The target was a flavodoxin domain-containing protein from Tetragenococcus halophilus.

Target sequence: MNILIIYTSKHGFTQECADYLATNIPHKTVVVDLDITYETSFDEYDWIIIGSPIYMGDTRKKVRTYCQENLAELLQQKVALFISCAISTQVDEYFKKGFPPQLYKNAKVSLNFGGELRRNQLNLYERKLTDMVLKKQAEPQGLLYENMEQLIELIGS

Starting minibinder sequence: MLRRLLLELVDELARAFNGEDSTYVYVAGDLRIFIEARLARRVVEFLPRVYVAGRTSHYRIFGPLER

Predicted complex (target, then binder):
């Protein structure tokens, strides 16, 4: 089984997510950072995993553009989507807004792998949400290993 | 074509990997591929560098240890 991981990263958190998957999936895994290189061949892979951090309320433009440019081919493949986001209450909205609707609907799974709160990279609404969350002893910070393991188990051995 | 070649080379190199950091060289005409291999926890990390037509491309490929 061959796995493709395609991601962007702003501060390295999403790269850590991709590295965790690549070192724990028991299959050959090609890792592509869209900030460095590009992948347009998909028929070699049994699973395609696509990830982005949430920055200013959105997935990164490079991931959105990549998904749109390759949409028809991606719709023929087993796709998993992930985001890296510290604000768990907004995860569903981020997926709906951050990926082409057809791809999100077709994906086998869409998961948040966690994040670190960086208030200066949040929009006003996000700042309000995180301030409320911090007051309520809310979301754990860092990598959500259970969610990454859920994807690893879904891919299987 | 290039990605399929890299995947085939990595399969062969994973079978030969002995736990030591290594560099492998593949040459075919103007195509030169240098693949660094190193242990990354429980898998082998392969770092292909591909030189062709004056261009350089870098890849990251992870493979399970073959025993």
């Amino acid at each position: 089984m061959n796995i493709l991981i395609i991601y962007t990263s702003k501060h390295g958190f999403t790269q850590e997510c991709a590295d965790y998957l690549a070192t724990n999936i028991p299959h050959k895994t090609v890792v592509v950072d869209l900030d460095i290189t590009y992948e347009t061949s998909f028929d070699e892979y049994d699973w395609i995993i696509i990830g982005s951090p949430i920055y200013m309320g959105d997935t990164r433009k490079k991931v959105r553009t990549y998904c749109q440019e390759n949409l028809a081919e991606l719709l023929q493949q087993k796709v998993a989507l992930f985001i890296s986001c510290a604000i768990s209450t907004q995860v569903d909205e981020y997926f709906k807004k951050g990926f082409p609707p057809q791809l999100y609907k077709n994906a086998k799974v869409s998961l948040n792998f966690g994040g670190e709160l960086r208030r200066n990279q949040l929009n006003l609404y996000e700042r309000k949400l995180t301030d409320m969350v911090l007051k309520k002893q809310a979301e754990p910070q860092g990598l959500l290993y259970e969610n990454m393991e859920q994807l690893i188990e879904l891919i299987g051995s | 074509m290039l990605r399929r070649l890299l995947l085939e080379l990595v399969d062969e190199l994973a079978r030969a990997f002995n736990g030591e950091d290594s560099t492998y060289v593949y040459v075919a005409g103007d195509l030169r591929i240098f693949i660094e291999a190193r242990l990354a926890r429980r898998v082998v990390e392969f770092l292909p560098r591909v030189y062709v037509a004056g261009r350089t491309s870098h890849y990251r490929i992870f493979g399970p240890l073959e025993r």

All structures and effects reported here came from computational prediction, not from measurement.

In round 1, the binder mutations E8D and V10T sharply reduced predicted binding. Both lay in helix 1, where E8 had no stable contact with the target and V10 only grazed target K28. The variant could not be placed on the target with confidence, a loss that such marginal contacts did not explain.

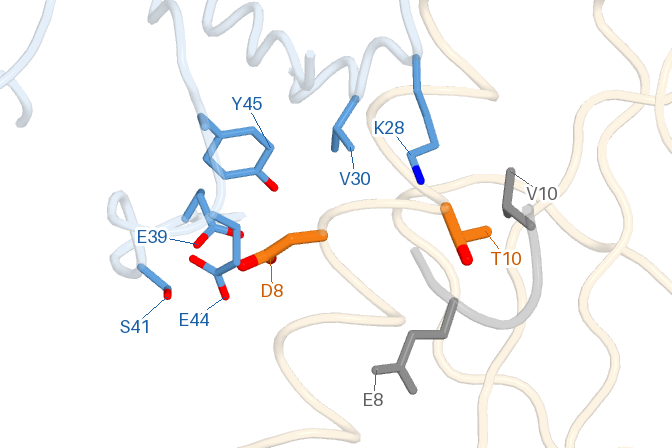
V10T and E8D are overlaid on the earlier pose near target K28, E44 and Y45, with old side chains in gray, new ones in orange and target residues in blue. In every panel, a dashed line is a polar contact in that particular model; a bond that most other predictions lack is treated as absent in the text.

Round 2 paired R3H with A28E, and computed binding went up. In helix 1, R3 had formed a salt bridge with target E39 and had packed against and hydrogen-bonded to target Y45. H3 hydrogen-bonded to both and packed against target E39, S41, E44 and Y45, suggesting that a compact polar ring suited this patch. Binder L7 gained packing on target N2 and Y45 but lost it on E44, and binder P64 reached target P26. Position 28, in binder strand 1, made no stable contact before or after, although its contribution was not isolated. Both mutations entered the running best.

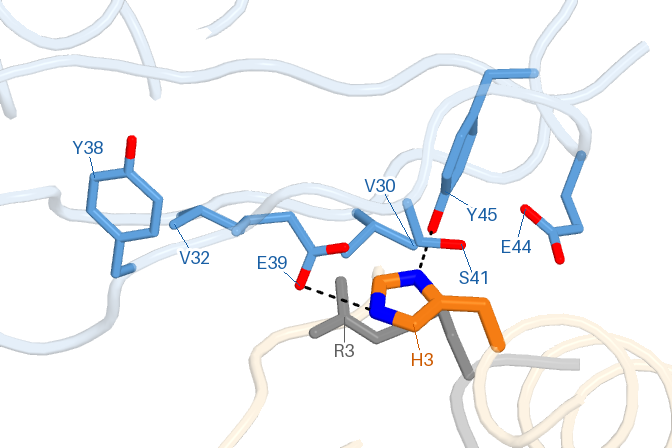
R3H is shown with target E39, S41, E44 and Y45.

The round 3 combination, L7F and I61F, was computed to be strongly unfavorable. L7 in helix 1 had rested against target N2, K28 and Y45, with a backbone hydrogen bond to K28, while I61 in strand 4 lay against target V30. No reliable binding pose emerged. Either aromatic ring may have been too bulky for a site occupied by an aliphatic side chain.

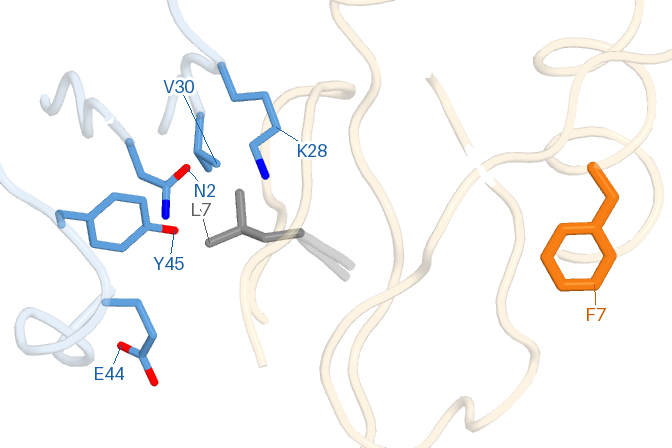
L7F is overlaid on the earlier pose beside target N2, K28, V30, E44 and Y45.

With L7M and F62R in round 4, computed binding fell steeply, and the binder's placement became uncertain. F62 in strand 4 had packed against target A22, T23 and V31 and shared a backbone hydrogen bond with target T29. A charged arginine was probably a poor match for this largely nonpolar surface, though the more flexible methionine at position 7 could also have contributed.

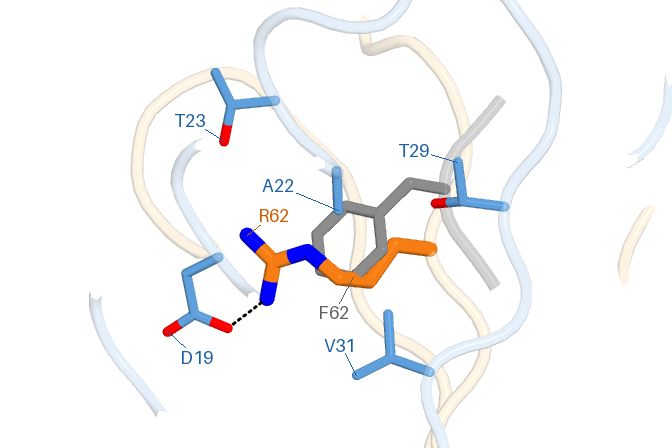
F62R is shown among target D19, A22, T23, T29 and V31.

Round 5 tested R42K alone, which greatly reduced predicted binding. This binder loop residue had no persistent target contact in the running best, and lysine preserved its charge. The variant nevertheless lacked a reliable pose, for reasons the contacts did not reveal.

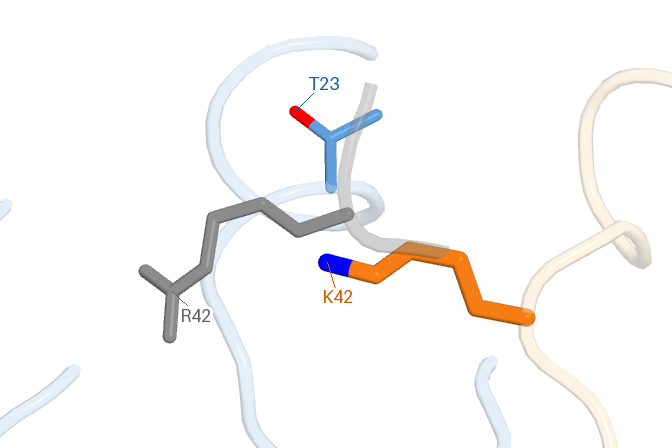
R42K is overlaid on the earlier pose near target T23.

In round 6, H58F and F62Y together were computed to be highly unfavorable. Both lay in strand 4, where H58 had only brushed target T37. Tyrosine kept the ring at position 62 but added a hydroxyl, which may have fitted poorly against target A22, T23 and V31. With no dependable pose and two simultaneous mutations, the cause remained open.

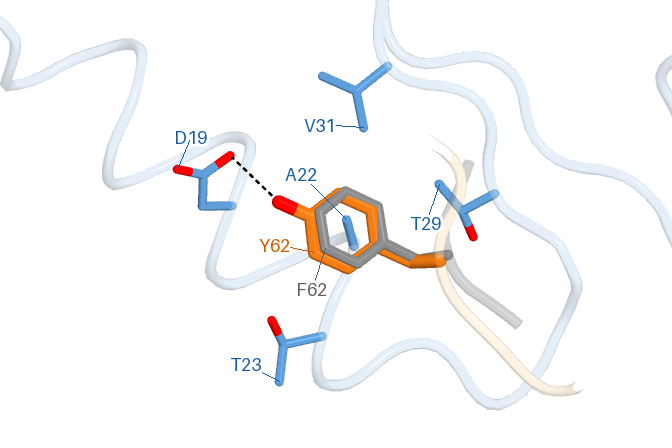
F62Y is shown with target D19, A22, T23, T29 and V31.

Round 7 introduced G63V, and computed binding went up substantially. The glycine in strand 4 had made little contact with target K28, whereas valine packed against it. Elsewhere, binder L7 regained packing on target E44, and binder H58 gained packing on target I36 and a backbone hydrogen bond to target T37. Valine favors strand conformations far more than glycine does, so it may have steadied strand 4 as well as adding nonpolar surface. G63V was carried forward.

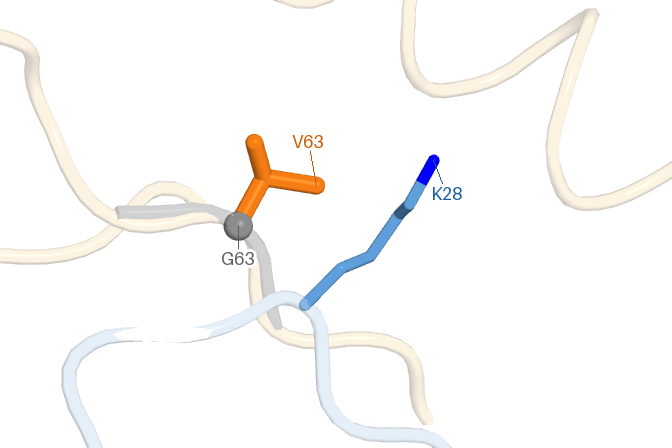
G63V is shown beside target K28.

Predicted binding was greatly reduced by H3W and D11S in round 8. W3 kept a hydrogen bond to target E39 and packed against E39 and V30, but lost the histidine's contacts with target S41 and Y45. Farther along helix 1, D11 had packed against target K28 and formed a salt bridge with it, whereas S11 offered only a hydrogen bond. Binder L7 lost its packing on K28, and binder H58 lost its contacts with target I36 and T37. The larger ring, the missing charge or both could have been responsible.

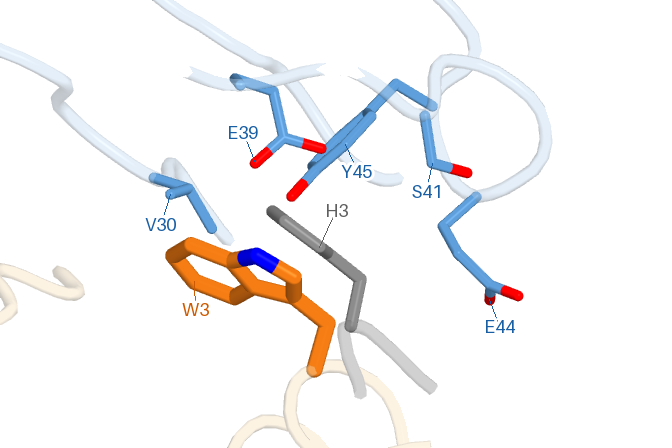
H3W is shown with target V30, E39, S41, E44 and Y45.

In round 9, D11I by itself drove computed binding far down. Isoleucine still packed against target K28 but could not form the salt bridge, and binder L7 lost its packing on target K28 and E44. Nonpolar contact apparently could not substitute for a negative charge at this position.

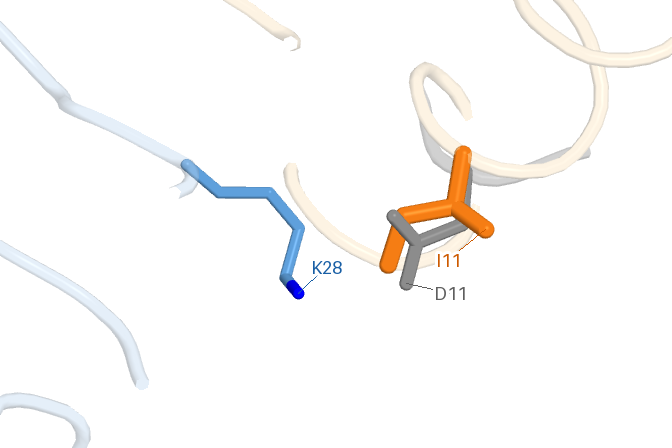
D11I is shown next to target K28.

Round 10 combined V27A and S57K, and predicted binding was improved. In strand 4, S57 had scarcely reached target T37, whereas the longer lysine packed against it. Position 27, in binder strand 1, had no stable target contact as either residue. The new packing was a plausible source of the gain, but an indirect effect of V27A could not be excluded. Both mutations joined the running best.

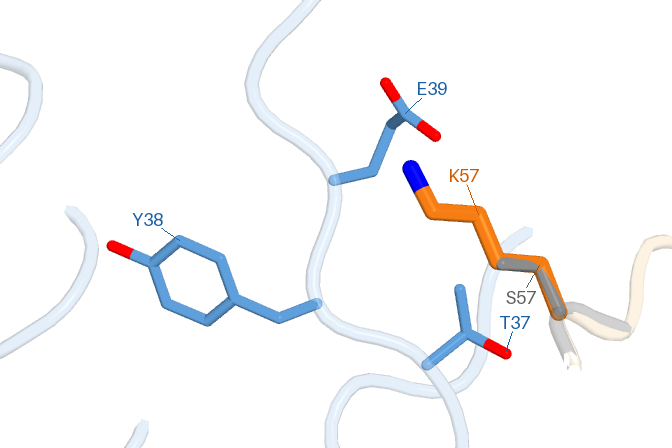
S57K is shown near target T37, Y38 and E39.

V10T and R41G, in round 11, left predicted binding essentially unchanged. T10 hydrogen-bonded to target K28, which valine had only grazed, while binder loop position 41 remained without a stable contact. Binder L7 gained a backbone hydrogen bond to K28 and binder I61 gained packing on it, but packing was lost between L7 and target Y45 and between binder D11 and K28. These shifts may have offset one another, and neither mutation was kept. The tolerance of V10T here pointed tentatively to E8D as the problem in round 1, although the surrounding sequence differed.

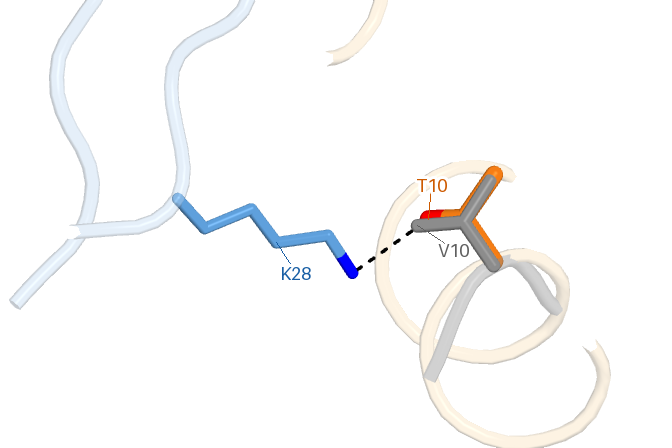
V10T is shown beside target K28.

For V10R and D11N in round 12, computed binding went down sharply. R10 hydrogen-bonded to target N2 and packed against target K28, but brought a positive charge close to that lysine. N11 replaced the salt bridge to K28 with a hydrogen bond. Binder L7 also lost packing on target K28 and Y45, while binder Y59 and P64 gained it on target T37 and K28, respectively. Both mutations plausibly worsened the charge match around K28.

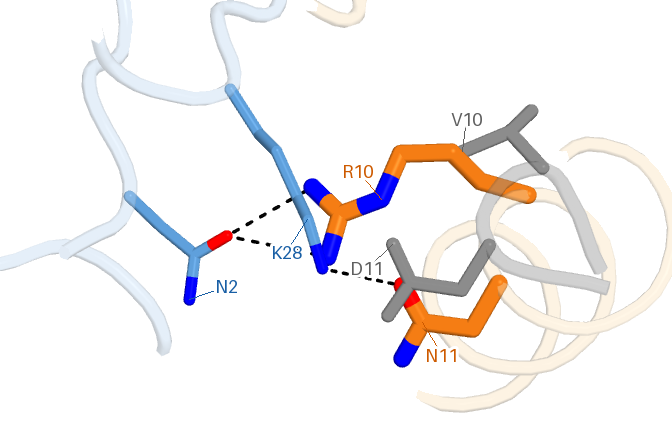
V10R and D11N are shown with target N2 and K28.

The pairing of R4K and F62G in round 13 was computed to be very unfavorable. In helix 1, K4 still packed against target E44 but lacked the salt bridge that arginine had made with it. G62 retained the backbone hydrogen bond to target T29 and lost all packing on target A22, T23 and V31. Binder R60 gained packing on V31, which apparently did not make up for these losses.

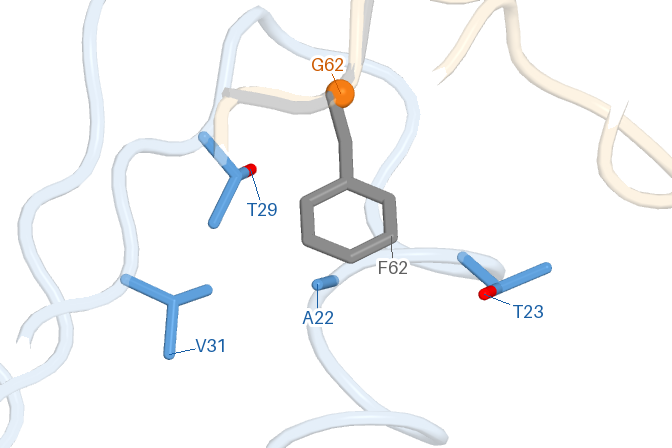
F62G is shown with target A22, T23, T29 and V31.

Predicted binding stayed about level with R41K and V43S in round 14. Binder loop position 41 again made no stable contact. In strand 3, serine gave up the packing of V43 against target T23, suggesting that this contact contributed little. The running best was retained.

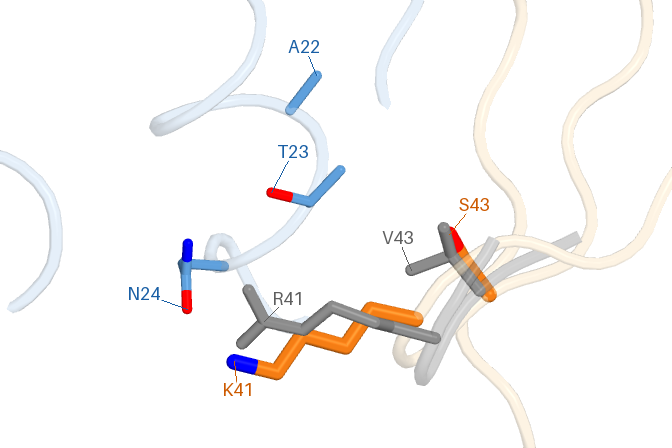
V43S and R41K are shown near target A22, T23 and N24.

In round 15, R4D and R42A markedly reduced predicted binding. Aspartate put a negative charge where R4 had formed a salt bridge with target E44, and alanine removed the side chain of R42, which in the running best now hydrogen-bonded to target N24. No reliable pose was obtained. Charge repulsion and the lost hydrogen bond were both possible causes.

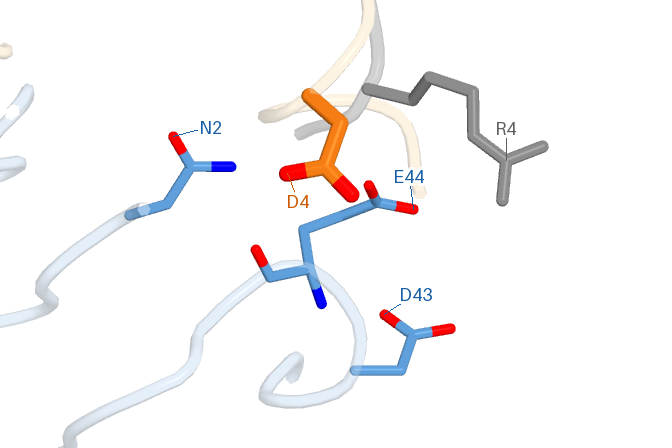
R4D is overlaid on the earlier pose near target N2, D43 and E44.

Round 16 tested I61E and V63H, with a large drop in computed binding. These strand 4 positions had packed against target V30 and K28, respectively, and the variant could not be positioned with confidence. Replacing branched, nonpolar side chains with charged or polar ones may have weakened both the packing and the strand itself.

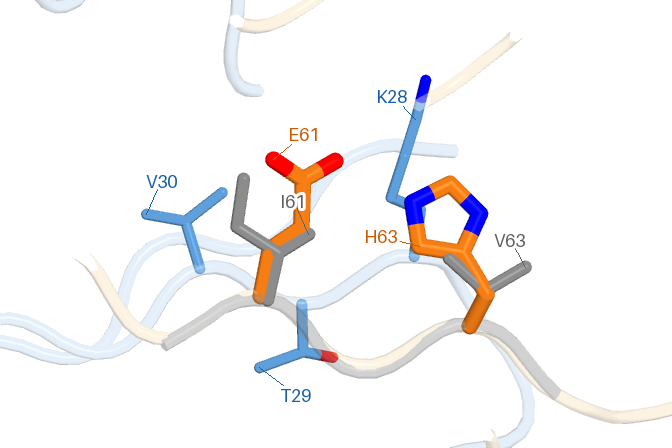
I61E and V63H are shown with target K28, T29 and V30.

The best design overall came from round 10 and carried R3H, V27A, A28E, S57K and G63V. Its predicted binding was greatly improved over the start, and its interface was modelled with confidence.

Final sequence: MLHRLLLELVDELARAFNGEDSTYVYAEGDLRIFIEARLARRVVEFLPRVYVAGRTKHYRIFVPLER

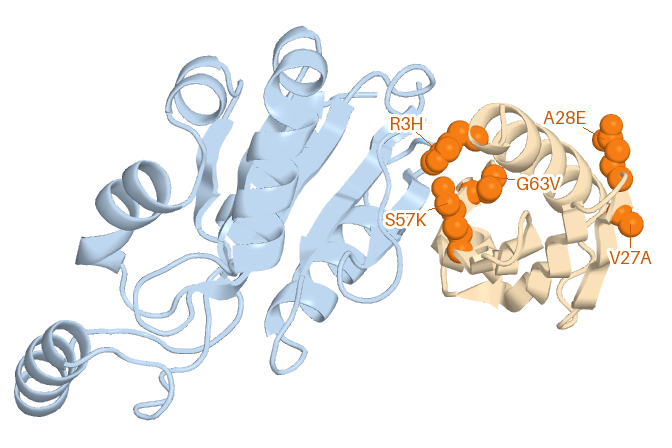
The whole final complex is shown with the target in pale blue, the binder in pale orange and side chains that differ from the start as orange spheres.

Overall, the predictions favored an interface carried by binder strand 4 and helix 1. Strand 4 paired with the target backbone through R60 at target V31 and F62 at target T29, and R60 also formed a salt bridge with target D19. The preferred side chains were phenylalanine at 62 against target A22, T23 and V31, and branched, nonpolar residues at 61 and 63 against target V30 and K28. Binder K57, H58 and Y59 extended the contact to target V32, I36, T37 and E39, and binder P64 to target P26 and H27.

On helix 1, the predictions favored a compact polar ring at 3 near target E39 and Y45, arginine at 4 opposite target E44, leucine at 7 against target N2, K28, E44 and Y45, and aspartate at 11 opposite target K28. Single mutations supported valine at 63, aspartate at 11 and the loop arginine at 42, while the other preferences rested on paired mutations or contacts alone. Binder positions 41 and 43 appeared tolerant. The predictions argued against removing the charge at 11 or replacing R42 and, less directly, against like charges near target K28 or E44, bulkier rings at 3, 7 or 61, polar residues at 61 or 63, and replacing F62.